# Reading an antibody interface with a phage protein

The target is a phage protein, or possibly one domain of it, and the binder is an antibody Fv with chains VH and VL.

Target: MTMICAKEFAEWLRHRFSSDTKGVSLTREDVNHLTGRQRLDPGFVNDVHYELMQYGMAFVTDTSRENFYLIPVSQAENWRERLEYHFEKELFCNIIPIEKSG

Starting Fv: VH: QVQLVQSGAEVKKPGASVKVSCKASGYTFTRHNMHWVRQAPGQGLEWMGYIYKDDGGTNYHQNFKDRVTMTRDTSISTAYMELSRLRSDDTAVYYCARGHPSALLAYLFDPWGQGTTVTVSS VL: DIVMSQSPSSLSASVGDRVTITCKSSQSVTDSMVGMKFLAWYQQKPGKSPKLLIYWGSKLYSGVPDRFSGSGSGTDFTLTISSLQPEDFATYYCQQYYTGATFGQGTKLEIK

Modelled complex:
Amino acid sequence: MTMICAKEFAEWLRHRFSSDTKGVSLTREDVNHLTGRQRLDPGFVNDVHYELMQYGMAFVTDTSRENFYLIPVSQAENWRERLEYHFEKELFCNIIPIEKSG
Amino acid sequence: QVQLVQSGAEVKKPGASVKVSCKASGYTFTRHNMHWVRQAPGQGLEWMGYIYKDDGGTNYHQNFKDRVTMTRDTSISTAYMELSRLRSDDTAVYYCARGHPSALLAYLFDPWGQGTTVTVSS
Amino acid sequence: DIVMSQSPSSLSASVGDRVTITCKSSQSVTDSMVGMKFLAWYQQKPGKSPKLLIYWGSKLYSGVPDRFSGSGSGTDFTLTISSLQPEDFATYYCQQYYTGATFGQGTKLEIK
């Protein structure tokens, strides 16, 4: 299995789930398998998120870091900018109070 | 341990509606999508739709979109499928099936309910 | 919808035989970038609900005997039972889960 970079993974996620308006979740094992990685460092997760924001999507994790979420975001530029600021600074800590209650 | 237990067999006349229940146990009900799949006598399996785990929203296959309603009651871990304007070719066994929480495996089903036979005859 | 076609529609075999069942999809269910095969196999015994046997094209589900195996890629997939047992008579379904869920029409395995 070939390891793929954050840009390639972001583009794959966008293509795969572009019509999903409700958001999707992936386990850490899923992301590891999809990307050919044994471990996911915060830098990789941040890079995937950054690549997706230009397409109106966010890629974030919960505080346990066992789940990852692909979430559609506002089409407005100021919403995209707010999300990039928020998630880039606090990606692993802040997903739980946002719409991911089960 | 994980179980899906469905309501009993139904006999209906054309034009009526049927509502099948599916009670879940042995897992956290709201962490998995719930799907409905039917099987006409001697036929294969036909996916009908599902309820999203996160918000209870629905996604129906185009063939059923105008006649099916899927709901759930999270307080009793029970999903429901209602099919209206029944026709004789709706005679089938109706299954609820638990989806996997991962978006990659969302349409992978384990376990299935025992099935509910719905017979539509005049 | 992605159409799934199985072959044969039915077959008879003796205990101990090696049997193969094929499944063909109308378009690829193997993702070219990540290489994952969105293909599953189910077993259904008469009067019972389906049971998951294999997913990702070849991965055995928990509790499934290792005489079951899956192979293939792209549009063409195979379920193999290496040494048929009396409890293996059933109908077998392939299922794609790449885009929605669609099932093959089934293969009825009868044991002589």
């Amino acid at each position: 299995m070939t390891m793929i970079c954050a840009k390639e993974f972001a583009e794959w996620l966008r293509h795969r789930f572009s019509s999903d308006t409700k958001g999707v979740s992936l386990t850490r094992e899923d992301v590891n398998h999809l990307t050919g990685r044994q471990r996911l460092d915060p830098g990789f997760v941040n890079d995937v998120h950054y690549e997706l924001m230009q397409y109106g999507m966010a890629f974030v994790t919960d505080t346990s870091r066992e789940n990852f979420y692909l979430i559609p975001v506002s089409q407005a530029e100021n919403w995209r900018e707010r999300l990039e600021y928020h998630f880039e600074k606090e990606l692993f800590c802040n997903i739980i109070p946002i719409e991911k209650s089960g | 341990q994980v179980q899906l237990v469905q309501s009993g067999a139904e006999v209906k006349k054309p034009g009526a509606s049927v509502k099948v229940s599916c009670k879940a146990s042995g897992y956290t009900f709201t962490r998995h999508n719930m799907h409905w799949v039917r099987q006409a006598p001697g036929q294969g399996l036909e996916w009908m739709g599902y309820i999203y785990k996160d918000d209870g929203g629905t996604n129906y296959h185009q063939n059923f979109k105008d006649r099916v309603t899927m709901t759930r009651d999270t307080s009793i871990s029970t999903a429901y499928m209602e099919l209206s304007r029944l026709r004789s070719d709706d005679t089938a066994v109706y299954y609820c099936a638990r989806g996997h929480p991962s978006a990659l495996l969302a349409y992978l089903f384990d376990p299935w309910g025992q099935g509910t036979t719905v017979t539509v005859s005049s | 919808d992605i159409v799934m076609s199985q072959s044969p529609s039915s077959l008879s075999a003796s205990v101990g035989d090696r049997v193969t069942i094929t499944c063909k999809s109308s378009q690829s269910v193997t993702d070219s970038m990540v290489g994952m095969k969105f293909l599953a196999w189910y077993q259904q015994k008469p009067g019972k609900s389906p049971k998951l046997l294999i997913y990702w094209g070849s991965k055995l589900y928990s509790g499934v005997p290792d005489r079951f195996s899956g192979s293939g890629s792209g549009t063409d997939f195979t379920l193999t039972i290496s040494s048929l047992q009396p409890e293996d008579f059933a109908t077998y379904y392939c299922q794609q889960y790449y885009t929605g869920a669609t099932f093959g029409q089934g293969t009825k395995l009868e044991i002589k």

The site combines a largely hydrophobic helical surface (W12, F17, L34) with a strand running from V24 to T27. Charged residues, including K22 and D30, lie alongside. In the starting design, VH CDR-H3 meets both strand and helices, while VL CDR-L1 covers target W12, H33 and L34.

Binder residues are marked VH or VL, and numbering is sequential along each chain. All structures and outcomes here are computed predictions, untested by experiment. Each mutant is made from, and compared with, the best design so far: the incumbent.

## 1. VH P101→S

After VH P101→S, the predicted affinity is about the same, and the incumbent stays. The backbone of this CDR-H3 proline hydrogen-bonds to target S25, which serine only grazes. New packing of VH R31 against target F87 may offset the loss.

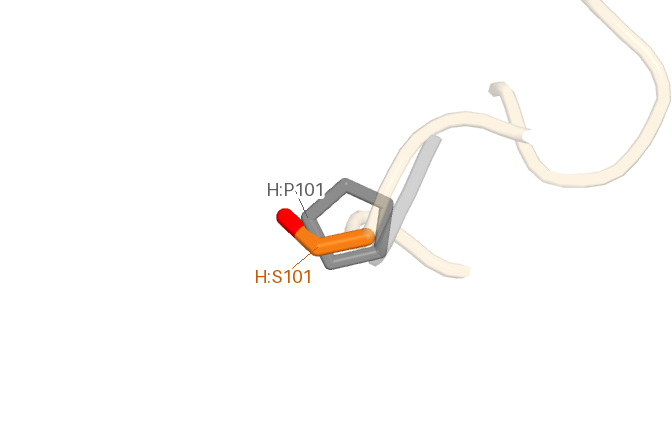
VH P101→S, with the old binder overlaid on the new pose and no target residue near enough to draw; close-ups show old side chains gray, new ones orange and target residues blue. Each close-up shows one of several predicted models, with close polar atoms joined by dashes; some don't hold up in repeat predictions, and the text doesn't count them.

## 2. VH T58→A

With VH T58→A, the modelled interaction is essentially undisturbed, and the mutation is not kept. Neither side chain at this CDR-H2 position touches the target steadily. VH D54 gains packing against target R82, without evident benefit.

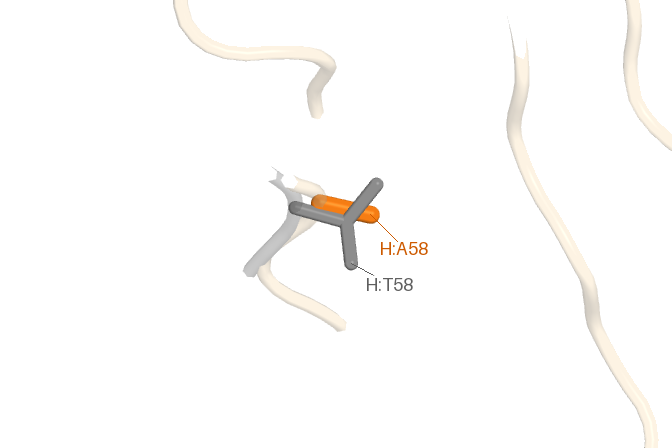
VH T58→A, with the old binder overlaid on the new pose and no target residue within drawing range.

## 3. VH S102→V + VL V34→M

Here's my read on this pair: probably a large loss in predicted affinity. In the incumbent, VH S102 hydrogen-bonds to target D30, and VL V34 rests against target W12 and L34. The mutant cannot be placed reliably. Branched valine and long methionine might each crowd their surroundings, but their effects cannot be separated.

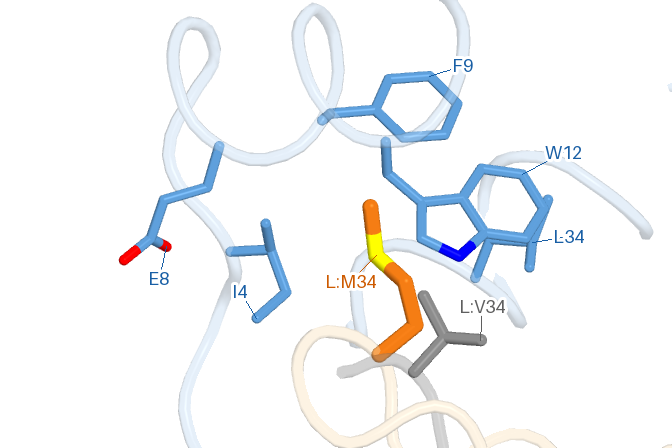
VL V34→M with target I4, E8, F9, W12 and L34.

## 4. VL M36→Q

After VL M36→Q, the computed affinity is lower. In CDR-L1, glutamine retains methionine's packing against target H33 and L34 and adds hydrogen bonds to the H33 side chain and backbone. The pose shifts, however: VH Y52 leaves target K22, while new contacts include a salt bridge from VH D54 to target R82. Burying an amide may cost more than its hydrogen bonds repay.

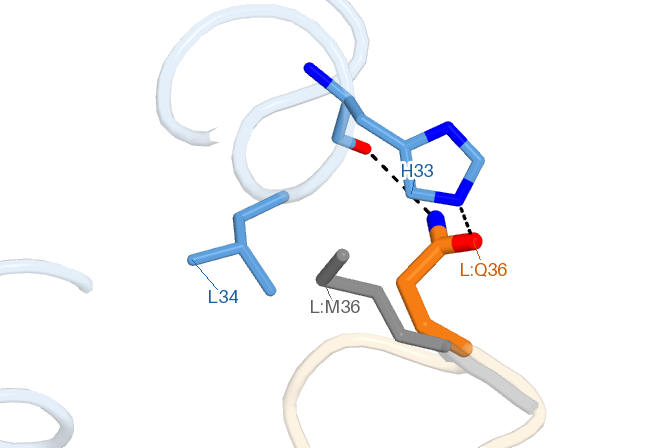
VL M36→Q with target H33 and L34, the old binder overlaid on the new pose.

## 5. VH P101→E + VH S102→D

Due to these two mutations, the predicted interaction is undermined. The original residues hydrogen-bond to target S25 and D30 respectively, whereas the mutant has no dependable pose. Repulsion between the new carboxylates and target D30 is plausible, though neither mutation is isolated.

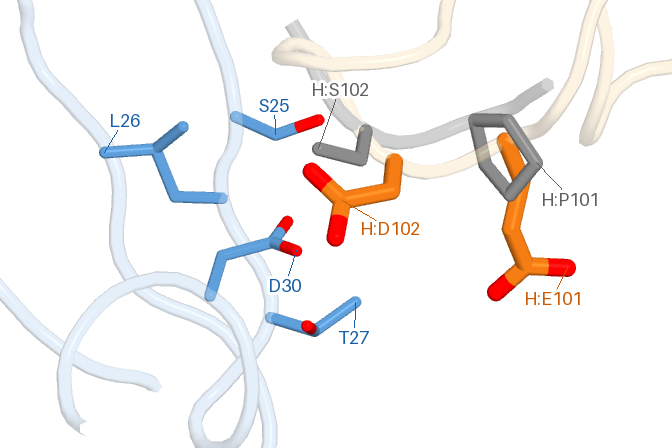
VH P101→E + VH S102→D, overlaid on the earlier pose, with target S25, L26, T27 and D30.

## 6. VH L104→V

My read on VH L104→V: probably a gain in predicted affinity, and this mutant becomes the incumbent. The CDR-H3 leucine sits among target W12, L26, D30 and L34. Valine keeps all four and here also reaches F17. A shorter hydrophobic side chain may let the loop settle more comfortably into this pocket.

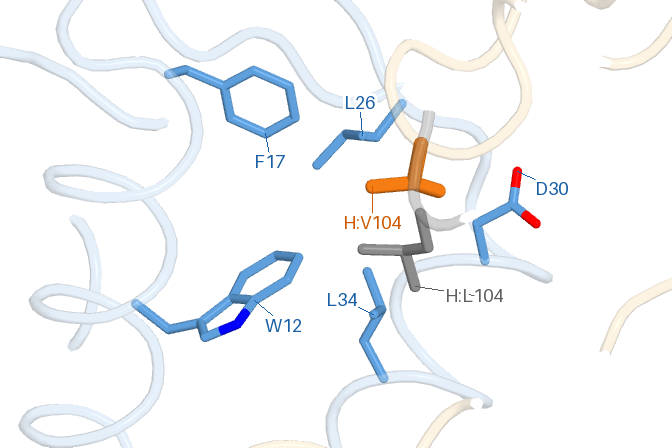
VH L104→V with target W12, F17, L26, D30 and L34.

## 7. VH Y52→D

After VH Y52→D, the expected affinity is higher, and the mutation is carried forward. In the previous incumbent, this CDR-H2 tyrosine hydrogen-bonds to the backbone of target G23. Aspartate has no persistent partner, although VL K59 gains packing against target H33. These contacts do not readily explain the gain; longer-range attraction to target K22 is one possibility.

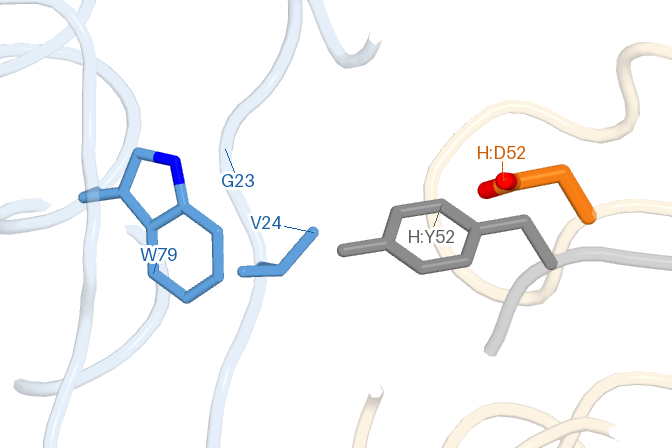
VH Y52→D with target G23, V24 and W79.

## 8. VH G57→D

VH G57→D leaves the modelled interaction much as it was, so the incumbent stands. Glycine has no lasting contact from this CDR-H2 position, while aspartate forms a salt bridge with target K22. The attraction may only just repay the cost of stripping water from the charges.

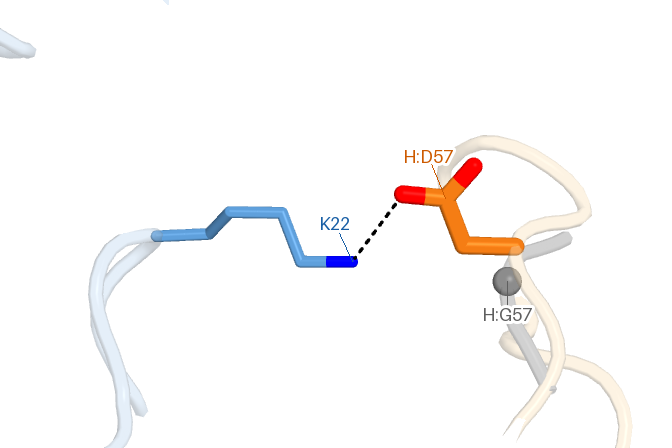
VH G57→D with target K22.

## 9. VH A103→V + VL F38→R

My read on this combination: probably a steep drop in predicted affinity. VH A103 nestles against target F17 and V24 and makes a backbone-to-backbone hydrogen bond with S25. VL F38, in CDR-L1, lies against target W12. No trustworthy pose emerges for the mutant. Crowding at the strand, a charge beside the hydrophobic surface, or both could be responsible.

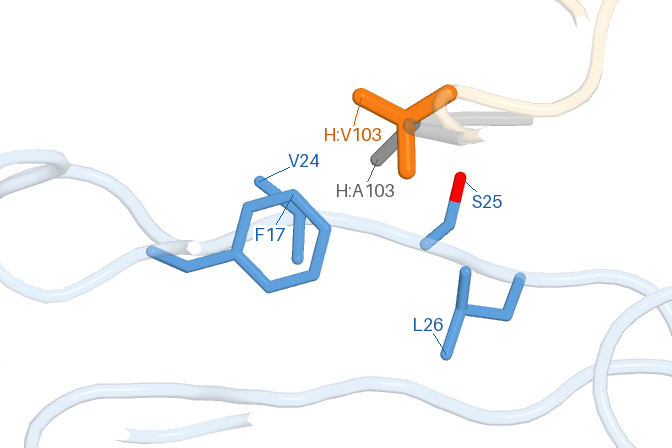
VH A103→V with target F17, V24, S25 and L26.

## 10. VH V104→K + VL W56→S

After these mutations, the computed affinity is far lower, and the pose is different. Lysine gives up valine's contacts with target W12, F17, L26 and D30. It lies against H33 and L34, with its backbone hydrogen-bonded to R16. In CDR-L2, serine loses tryptophan's glancing contacts with target D30 and H33. The pocket probably resists a buried charge, but the VL mutation may contribute too.

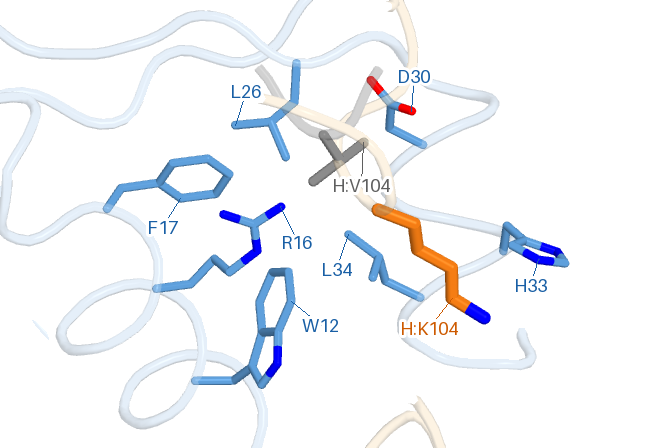
VH V104→K with target W12, R16, F17, L26, D30, H33 and L34.

## 11. VH P101→L + VL F38→V

Due to this pair, the predicted interaction is severely undermined. VH P101 only brushes target S25 in this incumbent, and leucine brushes S25 and N67. VL V38 loses phenylalanine's contact with target W12, and neighbouring contacts rearrange, with VL M36 trading target H33 for W12. The missing aromatic ring is a reasonable suspect, although removing proline could also loosen CDR-H3.

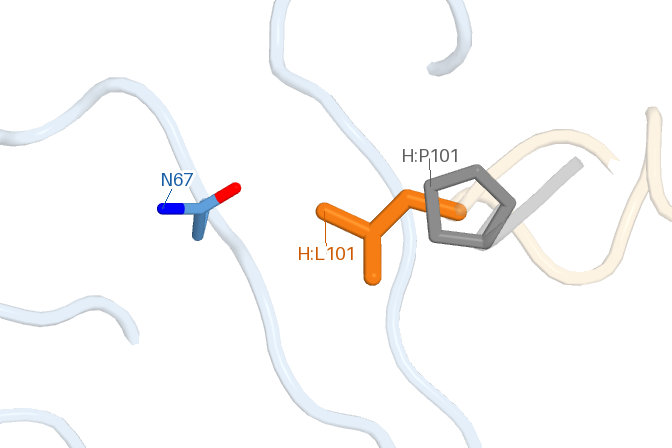
VH P101→L with target N67.

## 12. VL F38→W

My read on VL F38→W: probably no real difference in predicted affinity, so phenylalanine stays. Tryptophan preserves the packing against target W12 and adds L34. Either aromatic ring appears sufficient here.

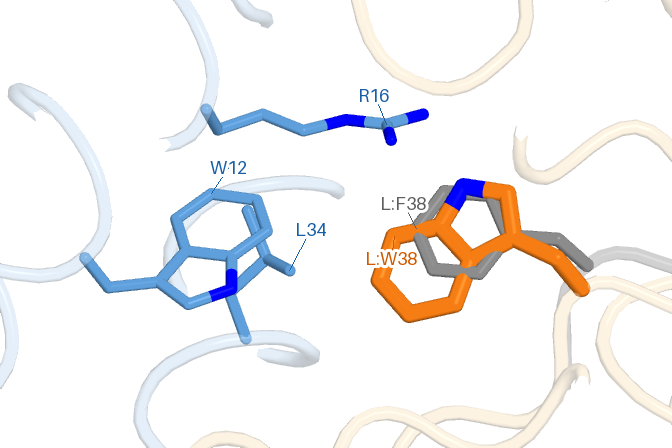
VL F38→W with target W12, R16 and L34.

## 13. VH S102→T

After VH S102→T, the modelled affinity is lower. Threonine keeps serine's hydrogen bond to target D30 and adds packing against L26, T27 and D30, but VH V104 loses target L34. The extra methyl group may nudge the loop out of its preferred seat.

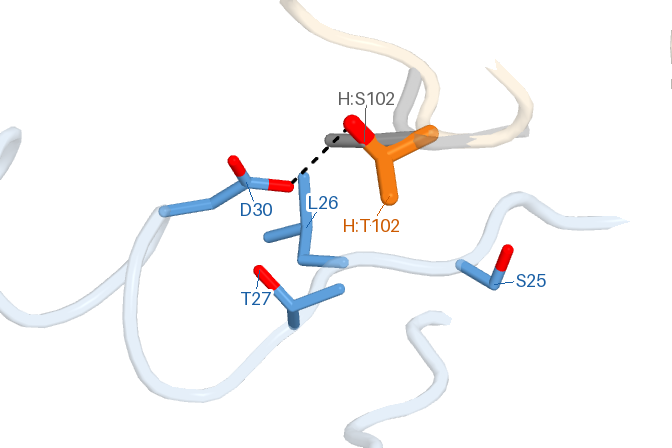
VH S102→T with target S25, L26, T27 and D30.

## 14. VH K53→P + VH G57→D

Due to these CDR-H2 mutations, the predicted interaction is reinforced, and both enter the incumbent. VH D57 again forms the salt bridge to target K22 that glycine cannot, while VL K59 loses its packing against target H33. Neither lysine nor proline at VH 53 contacts the target steadily.

Since VH G57→D alone makes little difference on the same background, VH K53→P appears to matter, by itself or together with the aspartate. It may stiffen the loop or remove a positive charge unfavorable to target K22.

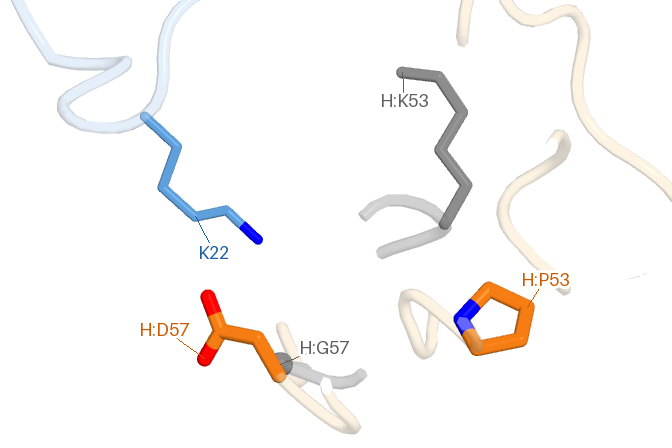
VH K53→P + VH G57→D with target K22.

## 15. VH A103→S + VH V104→Y

Here's my read on this pair: probably a large loss in computed affinity. VH A103 fits against target F17 and V24, and VH V104 against W12, L26, D30 and L34. The mutant's placement is too uncertain to assign contacts. Tyrosine may overfill the pocket, and serine may be too polar for its neighbours.

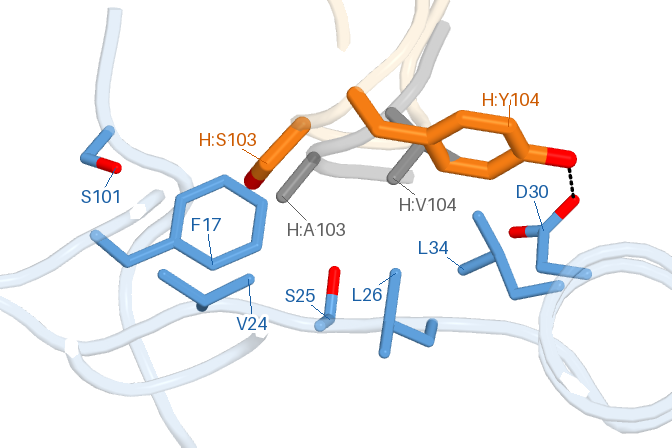
VH A103→S + VH V104→Y with target residues including F17, V24, S25, L26, D30 and L34.

## 16. VH S102→G

After VH S102→G, the predicted affinity is about the same, and serine is retained. Glycine loses the hydrogen bond to target D30 and only skims S25 and L26. The hydrogen bond from VH P101 to target S25 also goes, as does a salt bridge from VL K59 to target E29. New packing of VH P101 against target T27 and VH L105 against target D30 may compensate. Set beside threonine, this suggests that small size matters more than the hydroxyl.

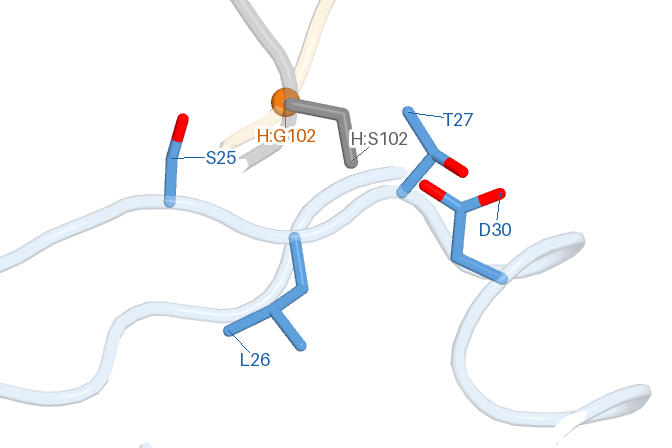
VH S102→G with target S25, L26, T27 and D30.

## What this target wants

The top-ranked design carries VH Y52→D + VH K53→P + VH G57→D + VH L104→V. Its predicted binding is far better than the starting design's, and its interface is modelled with confidence.

Final Fv: VH: QVQLVQSGAEVKKPGASVKVSCKASGYTFTRHNMHWVRQAPGQGLEWMGYIDPDDGDTNYHQNFKDRVTMTRDTSISTAYMELSRLRSDDTAVYYCARGHPSAVLAYLFDPWGQGTTVTVSS VL: DIVMSQSPSSLSASVGDRVTITCKSSQSVTDSMVGMKFLAWYQQKPGKSPKLLIYWGSKLYSGVPDRFSGSGSGTDFTLTISSLQPEDFATYYCQQYYTGATFGQGTKLEIK

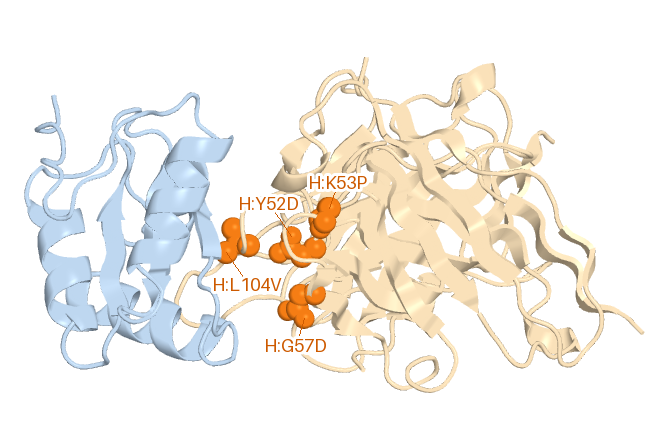
The whole final complex, with the target pale blue, the binder pale orange and side chains that differ from the start as orange spheres.

The predictions favor a compact CDR-H3. VH 102 does best small, as serine or glycine. Alanine at VH 103 pairs its backbone with target S25, and valine at VH 104 suits the pocket formed by target W12, L26, D30 and L34.

In CDR-L1, they favor hydrophobic cover over target W12, H33 and L34. VL M33, V34 and M36 supply it, along with an aromatic residue at VL 38.

In CDR-H2, they favor an acidic loop with proline at VH 53. In the final model, VH D52, D55 and D57 all form salt bridges with target K22, and VH D54 pairs with target R82.

The predictions argue against extra bulk at VH 102 and glutamine at VL 36, even when these add contacts. Charged or very large residues at VH 104, larger residues at VH 103 and loss of the ring at VL 38 also look unfavorable, though that evidence comes only from double mutants.